A histidine on a helix of the target, a BolA family transcriptional regulator from Alphaproteobacteria, meets both chains of the starting antibody Fv. The heavy chain (HC) also pairs with a nearby target strand, while the light chain (LC) lies against the helix.

Target sequence: MLKAQRIEEALKKVFQESSIDIVNDSEAHRGHAGYTDGETHFKVSIKSSKFSGMSRLQKHRCVHEALGPKLLSEIHALELQLTED

Starting design: VH: QVQLVESGGGVVRPGRSLRLSCAASGFTLSDYDMNWVRQAPGKGLEWVAYIKYDGSEKYYRDSVKGRFTISRDDSKNTLYLQMNSLRTEDTAVYYCARLFVTSDDSPFRAYIMEVWGLGTTVTVSS VL: DIVMTQSPLSLSVTPGEPASISCRSSQSVDDEDEVNGADWYLQKPGHSPQLLIYLISVRASGVPDRFSGSGSGTEYTLKISRVEAEDVGVYYCMQEHGNTFTFGQGTKLEIK

That histidine is target His64, with numbering sequential along each chain rather than by an antibody scheme. All structures and effects on binding are computational judgments from a modelled interface, not measurements.

## Round 1: CDR-H3 at the strand

The first substitutions are HC S103D + D104L. HC Ser103 pairs its backbone with target Leu78 and Leu80, while HC Asp104 forms a salt bridge with target Arg56 and a hydrogen bond with His60. The variant ranks worse than the starting design, which remains the baseline. No reliable pose emerges, but leucine cannot keep the salt bridge, a plausible cost.

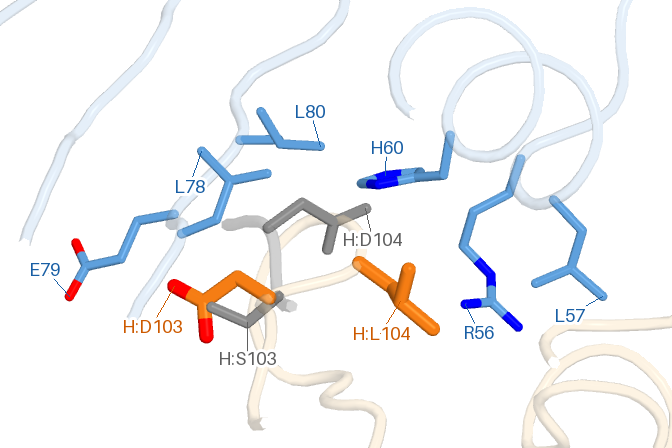
HC S103D + D104L near target Arg56, His60 and Leu78, with old side chains gray, new ones orange and target residues blue. Here and below, any dashes link polar atoms that lie close in one sampled model; the text goes by what most predictions agree on, which may be fewer bonds.

## Round 2: CDR-H1 and CDR-H3

HC T28N + S103L replaces a threonine that grazes target Gly34, along with the strand-pairing serine. Predicted affinity is much lower. The binding geometry is uncertain, though leucine may be too bulky where the backbones meet.

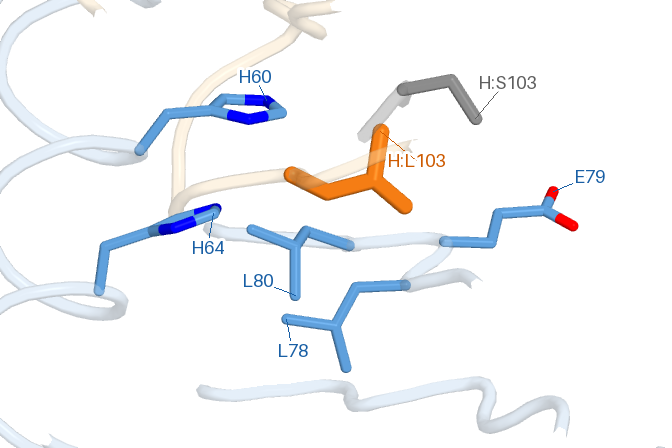
HC S103L overlaid on the baseline pose, near target His60, Leu78 and Leu80.

## Round 3: Two conservative substitutions

HC S103T + D105N adds a methyl group to the same serine and neutralizes an aspartate in marginal contact with target Leu80 and Gln81. The pair is expected to hurt. Its contacts cannot be assigned, but even a small branch might crowd the strand pairing.

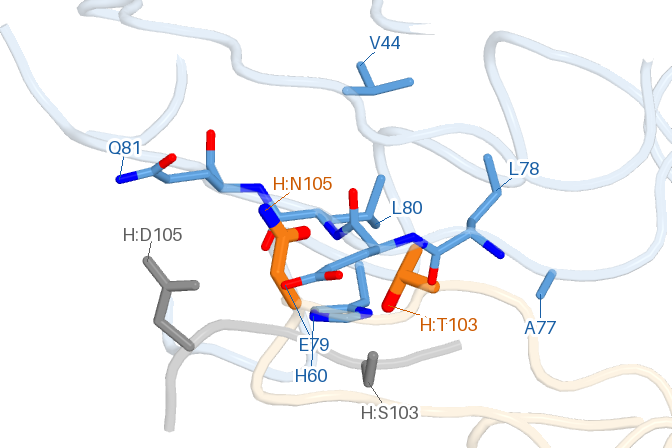
HC S103T + D105N on the baseline pose, beside target Leu78, Leu80 and Gln81.

## Round 4: Tryptophan in CDR-L1

LC D33W changes an aspartate with no persistent target contact. It is computed to be strongly unfavorable, and the complex has no dependable pose. The contacts do not explain why.

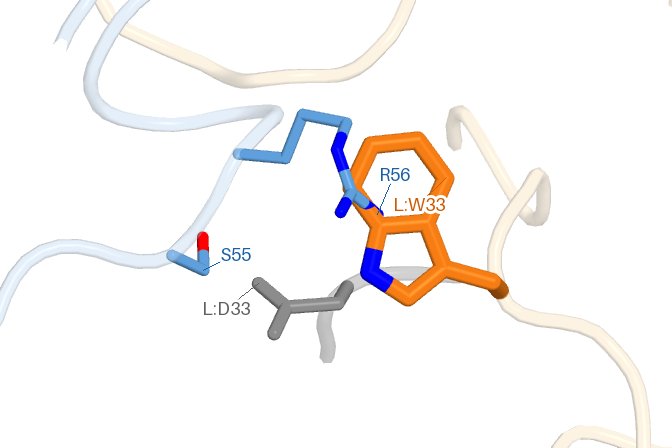
LC D33W placed on the baseline pose, near target Ser55 and Arg56.

## Round 5: One arginine out, another in

In HC R98N + LC S57R, the original arginine brushes target Ser73, and the serine hydrogen-bonds to target Arg61. This design ranks far worse. Its placement is unresolved, although repulsion between LC Arg57 and target Arg61 could contribute.

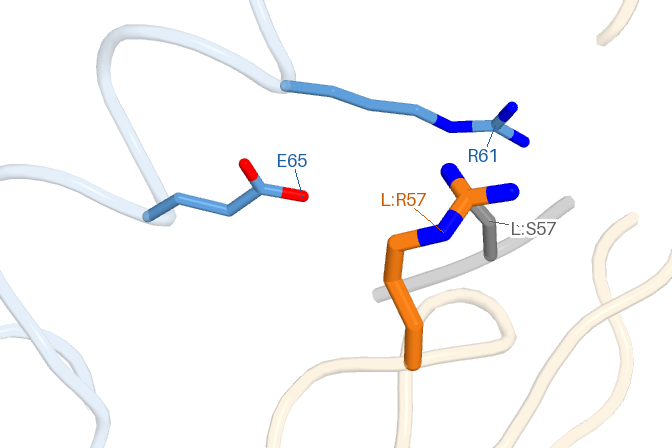
LC S57R with target Arg61 and Glu65.

## Round 6: CDR-L2 on the helix

LC L55E + A60G alters a leucine resting on target Leu57, Arg61 and His64, and an alanine just reaching target Pro69. The combination is predicted to be very harmful. No clear pose results; a carboxylate probably makes a poor substitute for leucine's nonpolar surface.

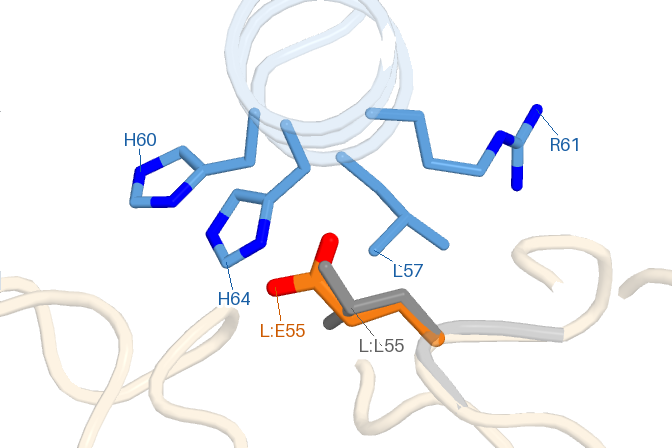
LC L55E overlaid on the baseline pose, facing target Leu57, Arg61 and His64.

## Round 7: Nonpolar residues of CDR-H3

HC L99I + F108Y changes a leucine lightly touching target His76 and a phenylalanine seated against target Arg56, Leu57 and His60. Predicted affinity is far lower. The new contacts are unknown, but the ring's niche may disfavor an added polar hydroxyl.

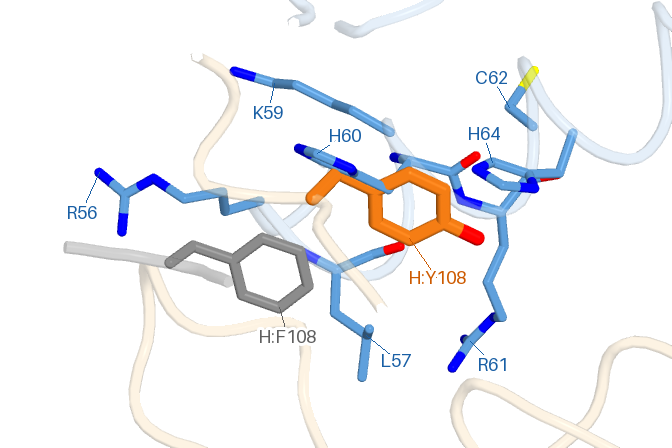
HC F108Y on the baseline pose, among target Arg56, Leu57 and His60.

## Round 8: Strand and helix together

HC S103V + LC L55Y enlarges both the serine paired with the target strand and the leucine lying on the helix. The result ranks worse, without a trustworthy pose. Crowding at either position could be responsible.

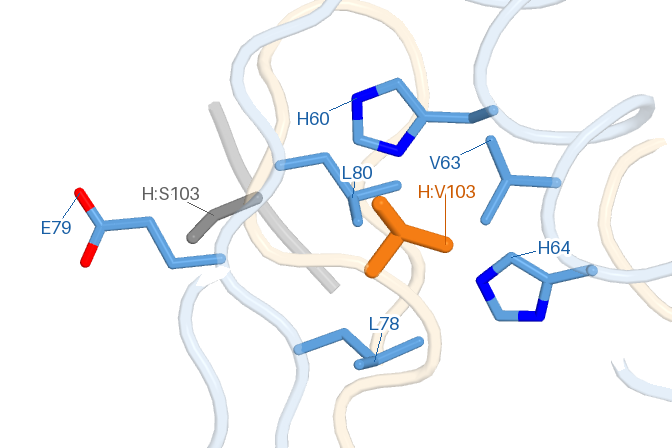
HC S103V superimposed on the baseline pose, near target His60, His64 and Leu78.

## Round 9: Either side of target His60

HC T102I + F108H replaces a threonine that hydrogen-bonds to target His60 and His64, plus the phenylalanine beside target Leu57. The pair is computed to be unfavorable. Although the geometry is unsettled, isoleucine's side chain cannot make those bonds, and histidine may pack less well than phenylalanine.

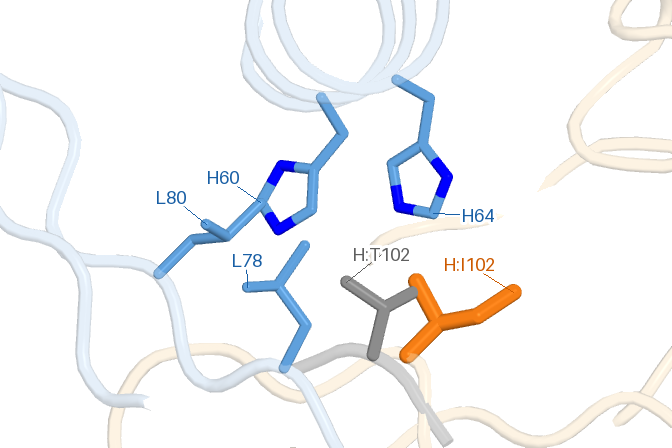
HC T102I with target His60, His64, Leu78 and Leu80.

## Round 10: Histidine among histidines

HC T102H changes only that threonine, the partner of target His60 and His64. It is predicted to be harmless but offers no clear gain, so the baseline stays. HC His102 keeps both hydrogen bonds and adds packing against target His60 and Leu80, while LC Leu55 loses target Leu57. Hydrogen bonding may matter more than size here.

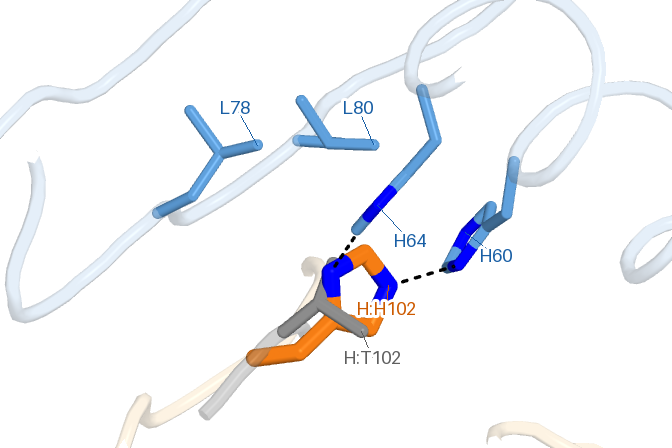
HC T102H beside target His60, His64 and Leu80.

## Round 11: The edge of CDR-L2

LC Y54T + S57W removes a framework tyrosine that packs against and hydrogen-bonds to target His64, and the serine bonded to target Arg61. Predicted affinity is lower. With no firm pose, one can only infer that threonine may be too short or tryptophan too large.

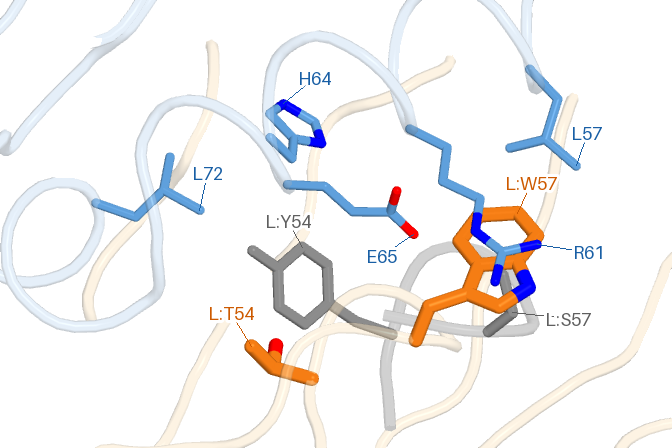
LC Y54T + S57W near target Arg61, His64 and Glu65.

## Round 12: Glutamate in CDR-H2

HC Y53E replaces a tyrosine that has no consistent partner on the target. The design ranks far better and becomes the baseline. HC Glu53 hydrogen-bonds to target His41 and His76, although LC Leu55 loses its contact with target Leu57. A carboxylate readily accepts hydrogen bonds from histidine, so this added anchor likely explains the gain.

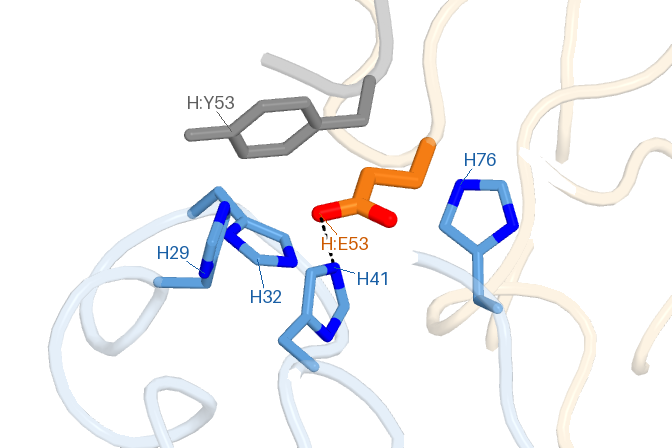
HC Y53E among target His29, His32, His41 and His76.

## Round 13: Around target Arg56

HC F108H + LC E34S changes the phenylalanine, now against target Leu57 and His60, and a glutamate skimming target Arg56. The pair is expected to hurt greatly and is not kept. The pose shifts: HC His108 lies against target Arg56 instead, and the LC Ser34 backbone bonds to that arginine. Hydrogen bonds from HC Glu53 to target His41 and from HC Thr102 to target His64 disappear, suggesting that the cost spreads across the interface.

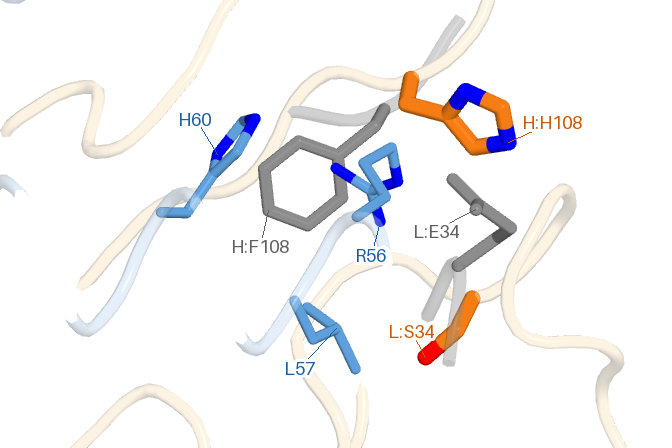
HC F108H + LC E34S with target Arg56, Leu57 and His60.

## Round 14: Two LC glutamates

LC E32D + E96Q shortens one glutamate and neutralizes another, neither in regular contact with the target. The pair is predicted to be helpful and joins the baseline. LC Asp32 only grazes target Arg56, and LC Gln96 makes no lasting contact. Elsewhere, HC Thr102 gains a hydrogen bond to target His60, HC Ser103 gains one to the target Leu78 backbone, and HC Asp104 settles against target Arg56, while LC Leu55 loses target His64. The benefit may be indirect, through better seating of CDR-H3.

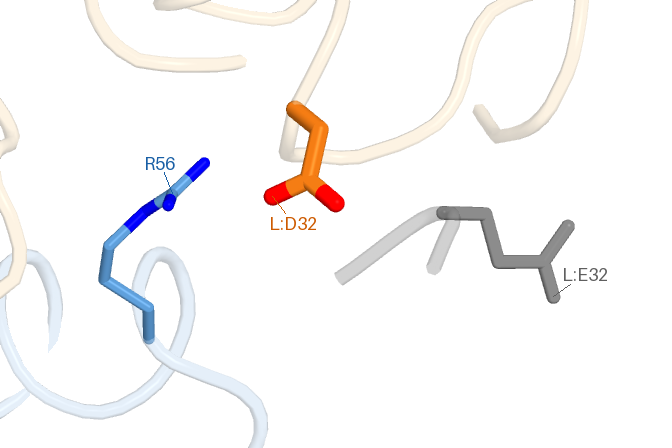
LC E32D near target Arg56, with the previous binder overlaid on the new pose.

## Round 15: Charges in CDR-L2

LC L55E + V58K replaces two nonpolar residues lying against target Arg61, to which the leucine's backbone also bonds. The variant is computed to be highly unfavorable and is dropped. Its pose is uncertain, but lost nonpolar packing and a lysine beside the target arginine are both plausible causes.

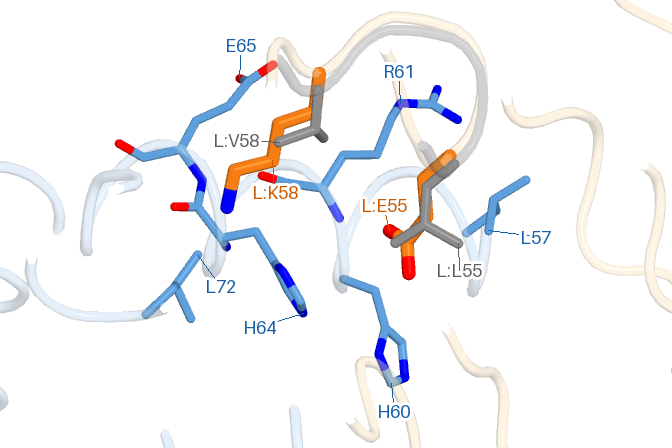
LC L55E + V58K on the baseline pose, near target Arg61, His64 and Glu65.

## Round 16: CDR-H3 and the LC framework

HC E114Q + LC Y54R changes a glutamate without a stable target contact and the tyrosine bonded to target His64. Predicted affinity is higher, and both substitutions are kept. LC Arg54 preserves the hydrogen bond and packing with target His64 and also reaches target Leu72, whose backbone bonds to HC Gln114. At target His76, HC Asp33 gains hydrogen bonds as HC Tyr32 loses one. Arginine's reach and glutamine's ability to donate a hydrogen bond may both contribute, but their effects are not separated.

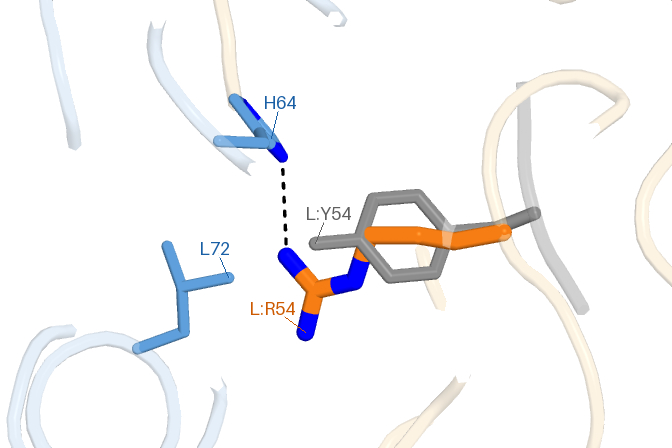
LC Y54R with target His64 and Leu72.

## What the target favors

The best design carries HC Y53E + E114Q and LC E32D + Y54R + E96Q. It ranks far better than the start, and its interface is modelled with confidence.

Final design: VH: QVQLVESGGGVVRPGRSLRLSCAASGFTLSDYDMNWVRQAPGKGLEWVAYIKEDGSEKYYRDSVKGRFTISRDDSKNTLYLQMNSLRTEDTAVYYCARLFVTSDDSPFRAYIMQVWGLGTTVTVSS VL: DIVMTQSPLSLSVTPGEPASISCRSSQSVDDDDEVNGADWYLQKPGHSPQLLIRLISVRASGVPDRFSGSGSGTEYTLKISRVEAEDVGVYYCMQQHGNTFTFGQGTKLEIK

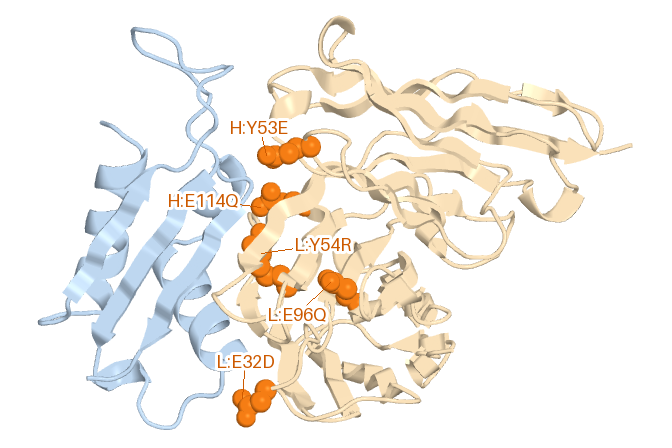
The final complex, with the target pale blue, the binder pale orange and side chains changed from the start as orange spheres.

The predictions favor a CDR-H3 that pairs with the target strand through the backbones of HC Val101 and a small Ser103, with HC Phe100 against target His64 and Leu72. HC position 102 suits a hydrogen-bonding threonine or histidine, HC Asp104 supplies the charge opposite target Arg56, and HC Phe108, LC Leu55 and LC Val58 offer nonpolar surface to the helix.

Around this core, the clearest predicted gain is a carboxylate at HC position 53, facing target His41 and His76. A long hydrogen-bond donor at LC position 54 is favored together with an amide at HC position 114.

Tryptophan at LC position 33 is disfavored on its own. The predictions also argue against larger residues at HC position 103 or LC position 57, polar rings at HC position 108, and charge on the nonpolar face of CDR-L2, although that evidence comes only from paired substitutions.